# Reshaping a nanobody against a bacterial acyl carrier protein

The surface this nanobody covers on a bacterial acyl carrier protein is mostly helical, with adjoining loops, and mixes hydrophobic side chains with acidic ones. Every structure here is modelled, and every effect on binding is a computed judgment of the interface rather than a measurement.

Target sequence: MMSLEQVFANALGIELATVNDALAYNSIPQWDSVAHMGLIAQLEDAYGMLLDTDDIIDMSSVGKAREILAKYDVVL

Starting nanobody: QVQLQESGGGLVQAGGSLRLSCAASGNLFSFDVVGWYRQAPGKEREFVAGINRRRTVYADSVKGRFTISRDNAKNTVYLQMNSLKPEDTAVYYCAAFDFPPREYYWGQGTQVTVSS

Predicted structure:
Amino acid sequence: MMSLEQVFANALGIELATVNDALAYNSIPQWDSVAHMGLIAQLEDAYGMLLDTDDIIDMSSVGKAREILAKYDVVL
Amino acid sequence: QVQLQESGGGLVQAGGSLRLSCAASGNLFSFDVVGWYRQAPGKEREFVAGINRRRTVYADSVKGRFTISRDNAKNTVYLQMNSLKPEDTAVYYCAAFDFPPREYYWGQGTQVTVSS
């Protein structure tokens, strides 16, 4: 199972070393609205689950993603 | 309040094409992104494609076969579906999202059936 940081790095096309819990939606040009939709799809595929719409729009940072995924019993 | 309505679904043979439309009662282009999702009977919803003012994104399963586009004058988003496969059979939903503030709308869906 890929680490959360690796999923973000792959989905956003950024270096793994730049991914941390403080990284936020729209804080870098690579994480815009269409990138977000692709990221959600890759997270769902990587961890075998579906995010509710509220969780999709609430996922404002890597740290928030970690909190949200815990609701779905994803062990990171 | 925005209402989304999909159209253009139907029955088509494998290898064929369909064009779906998503019309909106409100300003569709004020949202951060508009996208298409699909759900086959008894299966989970999956992402298909998304579009914002600058660019598009596609799920790997449809890349190269489907094209999302928009017509600002008609307040409409399209999904051109080519080289259709039986695996593309699903109800297709249009969705519009803002991230933040948190606002989203879903359409009612349009059935696409691809026969082998």
């Amino acid at each position: 199972m890929m680490s959360l940081e690796q999923v973000f790095a792959n989905a956003l096309g950024i270096e793994l070393a730049t991914v941390n819990d403080a990284l936020a939606y729209n804080s870098i040009p690579q994480w815009d609205s269409v990138a977000h939709m692709g990221l959600i799809a890759q997270l769902e595929d990587a961890y075998g689950m579906l995010l509710d719409t509220d969780d999709i729009i609430d996922m404002s940072s890597v740290g928030k993603a970690r909190e949200i995924l815990a609701k779905y019993d994803v062990v990171l | 309040q925005v209402q989304l309505q999909e159209s253009g679904g139907g029955l088509v043979q494998a290898g064929g094409s369909l064009r779906l439309s998503c019309a909106a009662s409100g300003n569709l282009f004020s949202f951060d992104v508009v996208g298409w999702y699909r759900q086959a009977p008894g299966k989970e919803r999956e992402f298909v494609a998304g579009i914002n003012r600058r660019r598009t994104v596609y799920a790997d399963s449809v890349k190269g076969r489907f094209t999302i586009s928009r017509d600002n004058a008609k307040n409409t988003v399209y999904l051109q579906m080519n080289s259709l496969k039986p695996e593309d059979t699903a109800v297709y939903y249009c969705a519009a999202f803002d991230f933040p503030p948190r606002e989203y709308y879903w359409g009612q869906g349009t059935q696409v059936t691809v026969s082998s």

Residues are numbered sequentially along each chain, without an antibody numbering scheme. Each variant carries substitutions in the nanobody and is compared with the template, the best design so far.

## V57L

Binder Val57, in CDR2, rests against target Val34. Does leucine, one carbon larger, suit this spot?

The substitution is predicted to be damaging. The model cannot place the variant with confidence, so no contacts explain why a change this conservative fares poorly here.

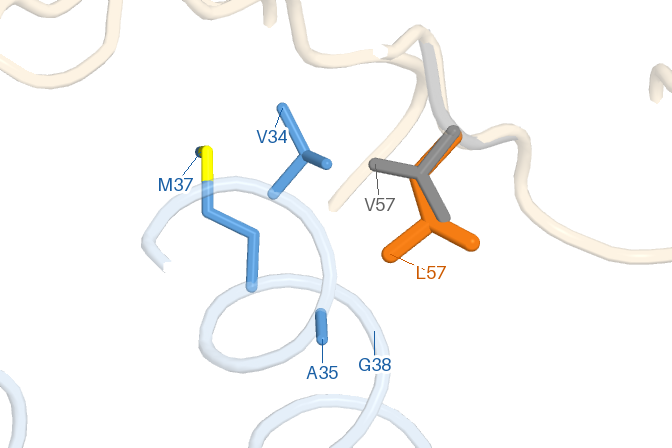
V57L is overlaid on the template's pose near target Val34 and Met37, with the old side chain gray, the new one orange and target residues blue. Throughout, dashed lines are the polar contacts of just the one model drawn; the text follows the consensus of the predictions, so the two can differ.

## F99V and Y104F

In CDR3, Phe99 lies against target Tyr25, Ser33, His36 and Ile57. Tyr104 touches target Thr53 and Ile57 and hydrogen-bonds to Asp54. What happens when the first shrinks and the second loses its hydroxyl?

The predicted effect is negative, and the pose becomes uncertain. Valine probably cannot span the ring's patch, though either substitution could be responsible.

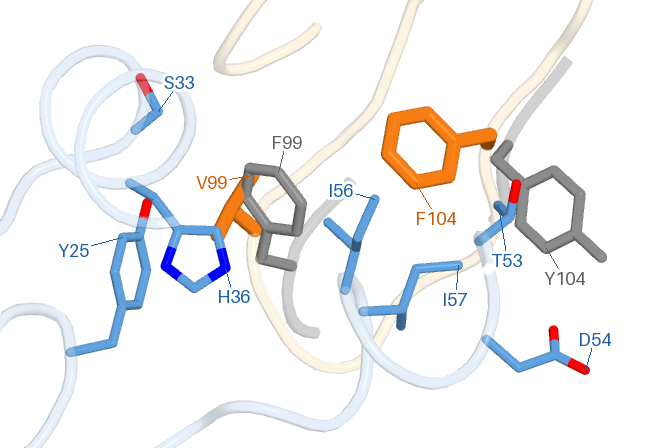
F99V and Y104F are shown with target Tyr25, His36, Asp54 and Ile57.

## R102W

Arg102 of CDR3 leans on target Ile57 and forms a salt bridge with Asp58. How does tryptophan compare?

It is predicted to be damaging, with no reliable placement. An indole could cover a hydrophobic neighbour but cannot pair with a carboxylate as arginine does, so the lost charge is a likely cause.

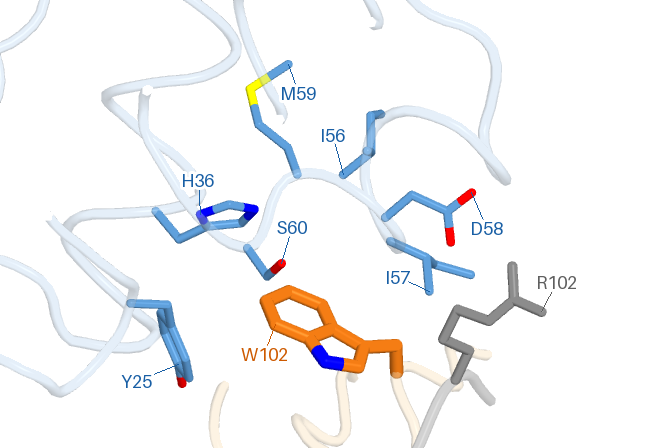
R102W is shown near target Ile57 and Asp58.

## R55L and Y104S

Arg55 in CDR2 forms a salt bridge with target Asp32 and touches Val34, while Tyr104 meets target Thr53, Asp54 and Ile57. What do leucine and serine make of these sites?

Together they have a negative predicted effect and leave the binding mode unresolved. Losing the salt bridge may matter, but it cannot be separated from losing the ring.

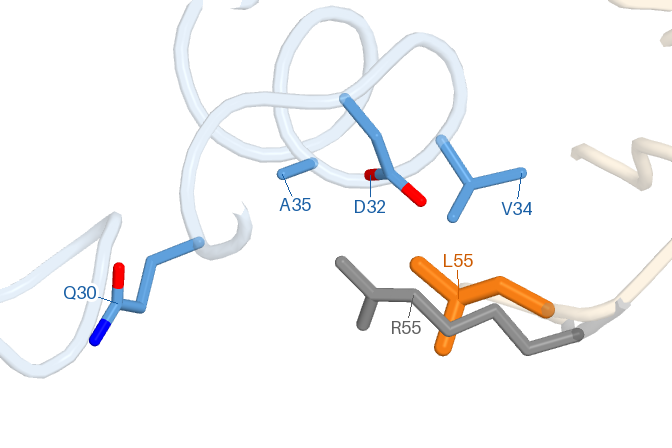
R55L is overlaid on the template's pose beside target Asp32 and Val34.

## R54G

Arg54, also in CDR2, makes no lasting contact with the target in this template. Does removing its side chain matter?

The change is predicted to be damaging, and the model settles on no dependable pose. Contacts do not explain this; glycine may loosen the loop, or the charge may help near an acidic surface.

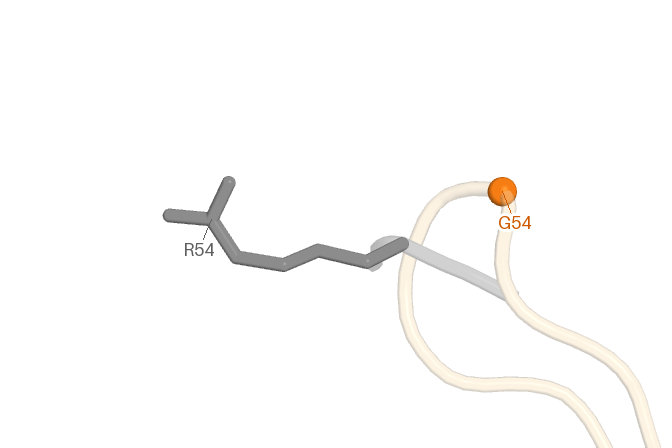
R54G is shown with no target residue close enough to draw.

## D32R and F99E

Binder Asp32, in CDR1, has a backbone hydrogen bond with target Ser33, and Phe99 occupies the patch around target Tyr25 and His36. How do a charge reversal and a new acid fare?

The predicted effect is negative, with the complex poorly defined. Glutamate seems ill suited to a largely nonpolar contact, although the arginine may share the blame.

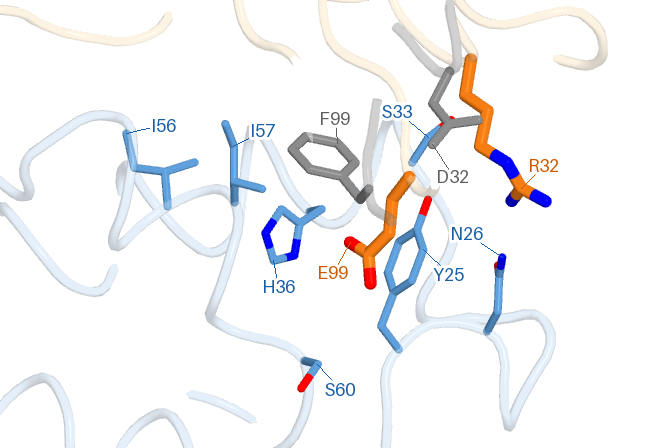
D32R and F99E are shown with target Tyr25, Ser33, His36 and Ile57.

## F99R and R102E

Phe99 and Arg102 both touch target Ile57, and the arginine pairs with Asp58. What if the positive charge moves to position 99 and an acid takes its place?

This combination is predicted to be damaging and yields no trustworthy pose. Plausibly, it both sacrifices aromatic packing and sets one acid against another.

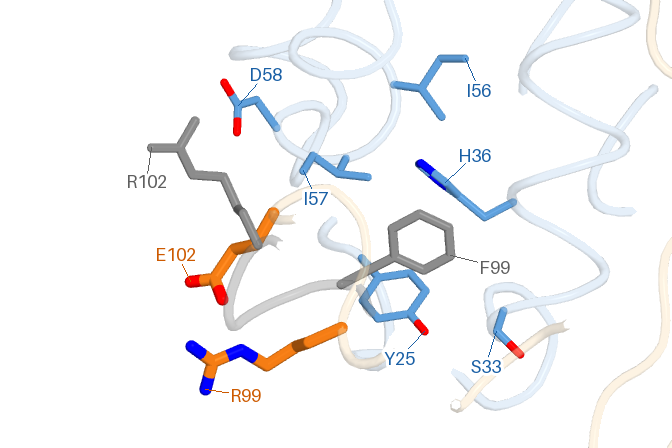
F99R and R102E are overlaid on the template's pose near target Tyr25, His36, Ile57 and Asp58.

## G50D and V57I

In CDR2, Gly50 grazes target Val34, while Val57 contacts it more fully. How do aspartate and isoleucine sit there?

Their predicted effect is negative, and the placement is unreliable. A carboxylate beside a hydrophobic side chain could be costly, but neither substitution is tested alone.

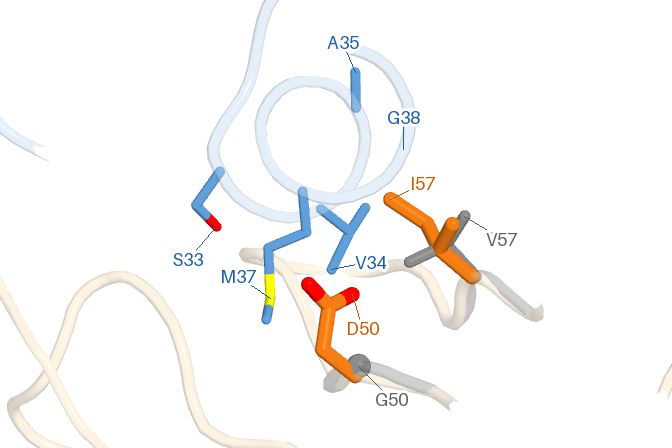
G50D and V57I are overlaid on the template's pose around target Val34 and Met37.

## R102K and Y104G

Arg102 bridges to target Asp58, and Tyr104 lies along target Thr53, Asp54 and Ile57. What follows from changing the base to lysine and removing the tyrosine side chain?

The pair is predicted to be strongly advantageous and becomes the template. Lys102 keeps the salt bridge and the Ile57 contact, while Gly104 only brushes target Thr53 and Ile57.

Elsewhere, framework Tyr37 gains a hydrogen bond to the backbone of target Met37. Binder Phe47 trades target Ala41 for Gly38, and Phe97 trades Thr53 for Ile56. The nanobody may be settling into a better fit, though neither substitution can claim the credit alone.

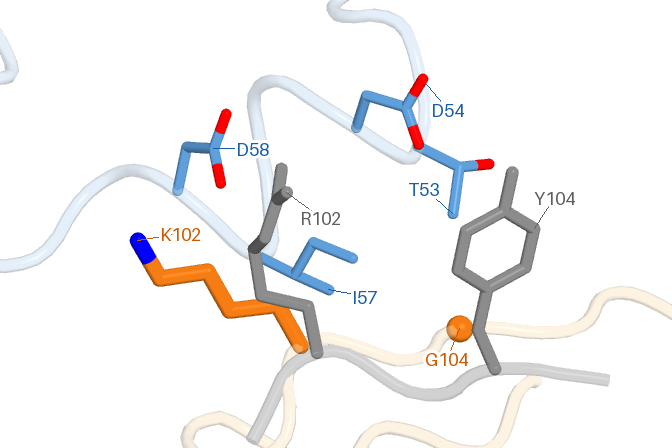
R102K and Y104G are shown with target Thr53, Asp54, Ile57 and Asp58.

## G35F and I51P

Gly35 in CDR1 just reaches target Met37, and Ile51 in CDR2 skims target Val34. What do phenylalanine and proline do at such light contacts?

The predicted effect is strongly negative, with no credible pose. The ring may crowd the interface, and proline, lacking a backbone NH, may disturb the nanobody's strand.

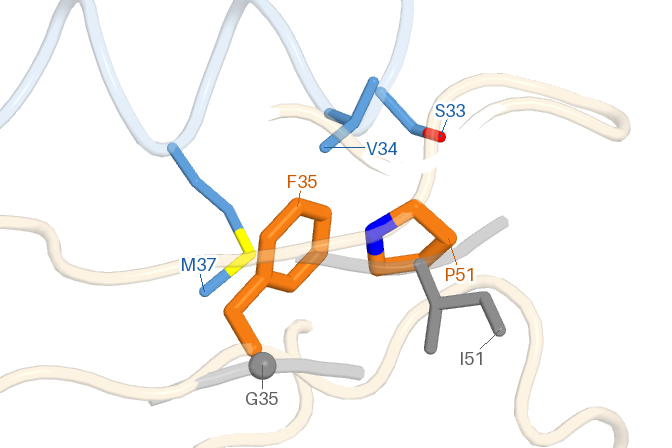
G35F and I51P are overlaid on the template's pose near target Val34 and Met37.

## G35F

With Ile51 retained, what does phenylalanine alone do in place of Gly35, at the edge of target Met37?

It is predicted to be severely damaging. Phe35 does contact target Met37, but binder Phe97 loses that residue and picks up Thr53, and Tyr37 loses its backbone hydrogen bond. The new ring seems to displace better interactions: adding a contact need not improve an interface.

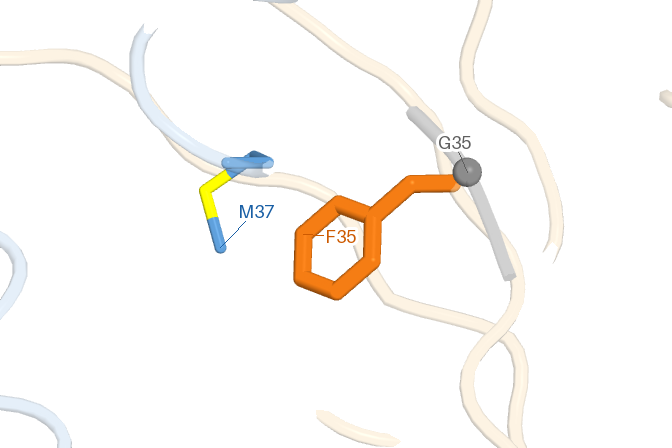
G35F is shown beside target Met37.

## G35N and G104L

Gly35 lies lightly against target Met37, and Gly104 against target Thr53 and Ile57. What comes of giving both glycines side chains?

The predicted effect is sharply negative, and the model is unsure where the nanobody sits. The current fit may need free space at one or both positions.

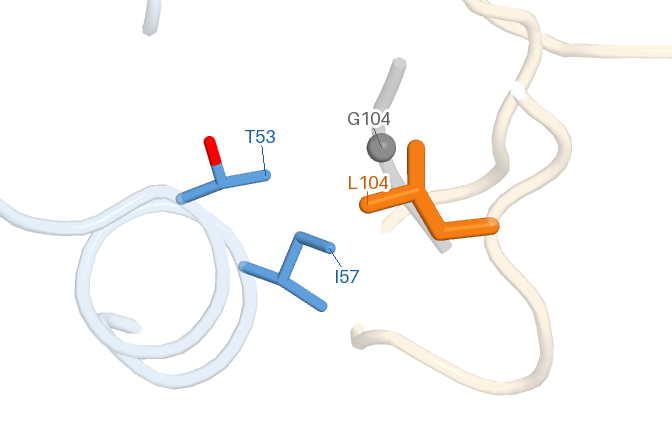
G104L is shown with target Thr53 and Ile57.

## G35D and F97Y

Phe97 in CDR3 presses against target Met37 and Ile56, and Gly35 borders the same methionine. How are an added hydroxyl and a carboxylate received?

They are predicted to be highly damaging, leaving no well-defined complex. Polar groups are probably costly to bury here, and any side chain at position 35 may intrude, but the separate effects are unknown.

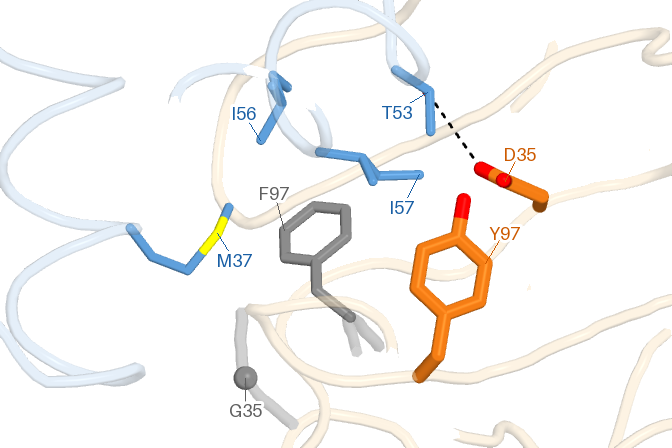
G35D and F97Y are shown with target Met37, Thr53, Ile56 and Ile57.

## I51V and V57Y

Ile51 makes a glancing contact with target Val34, and Val57 a firmer one. What happens if the first shrinks and the second becomes aromatic?

The variant has a strongly negative predicted effect and an uncertain pose. Tyrosine may be too bulky, or trimming Ile51 may weaken the loop's support.

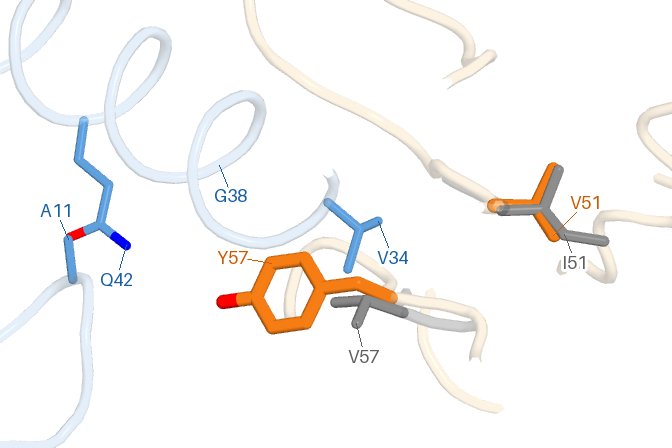
I51V and V57Y are shown with target Val34, Gly38 and Gln42.

## R54Y and P100S

In the current template, Arg54 forms a salt bridge with target Asp32, while Pro100 in CDR3 has no persistent target contact. How do tyrosine and serine change matters?

The pair is predicted to be advantageous and is carried forward as the template. Neither new residue holds a steady contact, so contacts do not explain the gain. Altered loop shape or flexibility is one possibility, and the salt bridge from position 54 appears dispensable here.

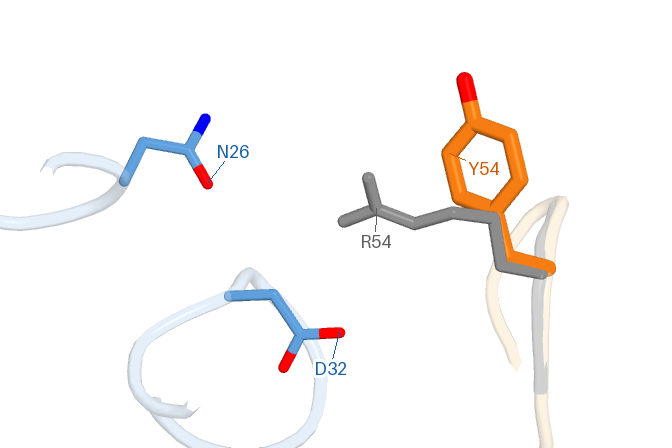
R54Y is shown near target Asn26 and Asp32.

## K102E

Lys102 touches target Ile57 and Asp58, forming a salt bridge with the latter. What does reversing only this charge do?

The predicted effect is strongly negative. Glu102 still reaches target Ile57 but brings its own negative charge close to Asp58. Binder Tyr37 loses its hydrogen bond and its contact with target Ala41, and binder Glu44 leaves target Asp45. Repulsion probably shifts the wider interface, which fits the earlier result with tryptophan in suggesting that this position wants a cation.

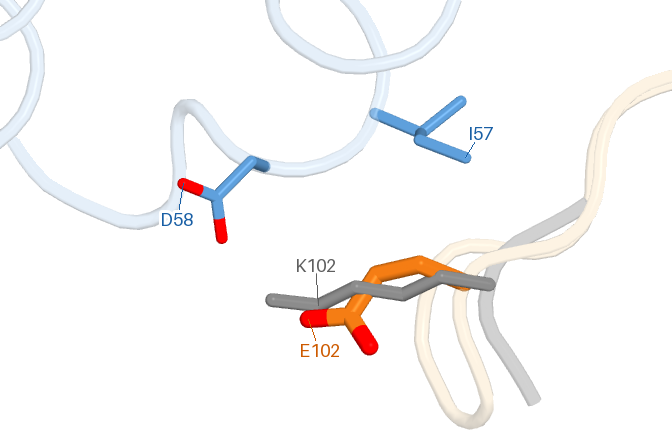
K102E is shown with target Ile57 and Asp58.

## N52G and Y105R

Asn52 in CDR2 hydrogen-bonds to target Asp32 and Ser33, whereas Tyr105 in CDR3 scarcely meets target Thr53. How do glycine and arginine compare?

They are predicted to be very damaging. Gly52 only grazes target Val34, Arg105 finds no stable partner, and binder Tyr37 again loses its hydrogen bond. Removing the asparagine's polar anchor is the likelier cause, though it is not isolated.

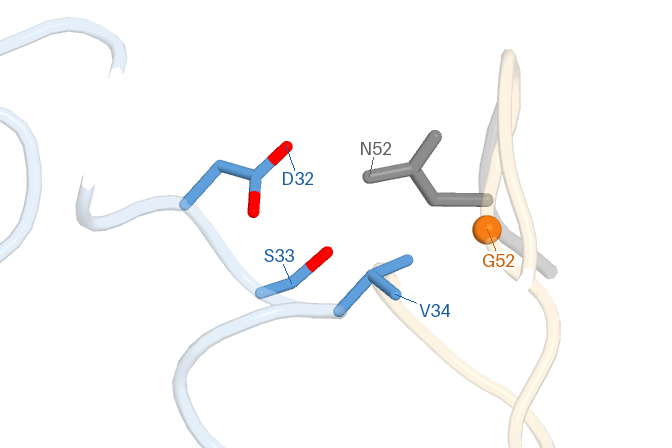
N52G is shown with target Asp32, Ser33 and Val34.

## V57L

Val57 still rests against target Val34, but the template now carries R102K, Y104G, R54Y and P100S. How does leucine fare in this setting?

It is predicted to be advantageous and is kept. Leu57 contacts the same target valine, perhaps more snugly, although no new partner explains the gain. The same substitution had a negative predicted effect in the starting design, so its value appears to depend on the rest of the nanobody.

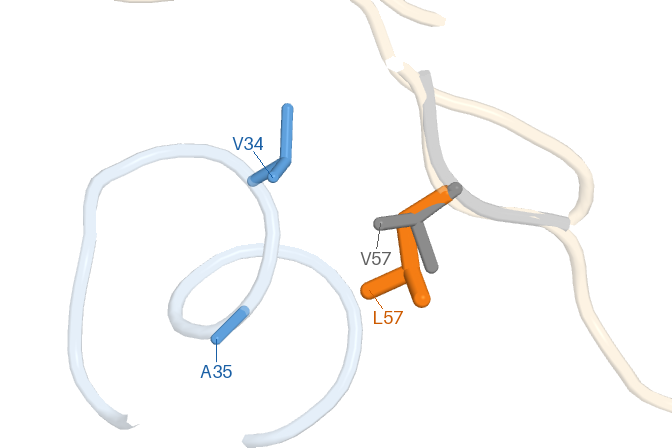
V57L is shown beside target Val34 and Ala35.

## What this target wants from a binder

The best design combines R54Y, V57L, P100S, R102K and Y104G. Its interface is modelled with confidence and is predicted to be far better than the starting one.

Final nanobody: QVQLQESGGGLVQAGGSLRLSCAASGNLFSFDVVGWYRQAPGKEREFVAGINRYRTLYADSVKGRFTISRDNAKNTVYLQMNSLKPEDTAVYYCAAFDFSPKEGYWGQGTQVTVSS

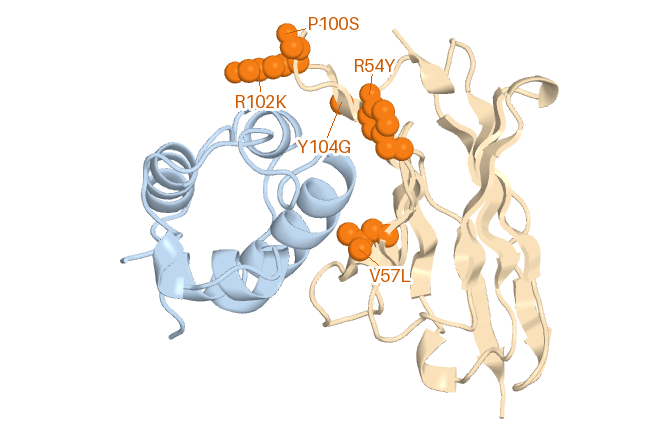
The whole final complex is shown with the target pale blue, the binder pale orange and the side chains that differ from the start as orange spheres.

The predictions favor a hydrophobic centre around target Met37, enclosed by binder Val33, Tyr37, Phe47 and Phe97, with Tyr37 also hydrogen-bonding to the methionine's backbone. Binder Phe99 supplies an aromatic ring against target Tyr25, His36 and Ile57, and an aliphatic residue at position 57 covers target Val34, with leucine preferred in the final setting.

Around that centre, they favor matched polar partners: a cation at position 102 for target Asp58, Arg55 for target Asp32, and Asn52 for target Asp32 and Ser33. Framework Arg45 pairs with target Glu44, and Trp106 hydrogen-bonds to target Thr53, though neither is varied here.

The clearest things to avoid, by prediction, are bulk at position 35 and an acid or tryptophan at position 102. Paired substitutions suggest, less firmly, keeping glycine at position 104 and keeping polar or charged groups out of positions 97 and 99.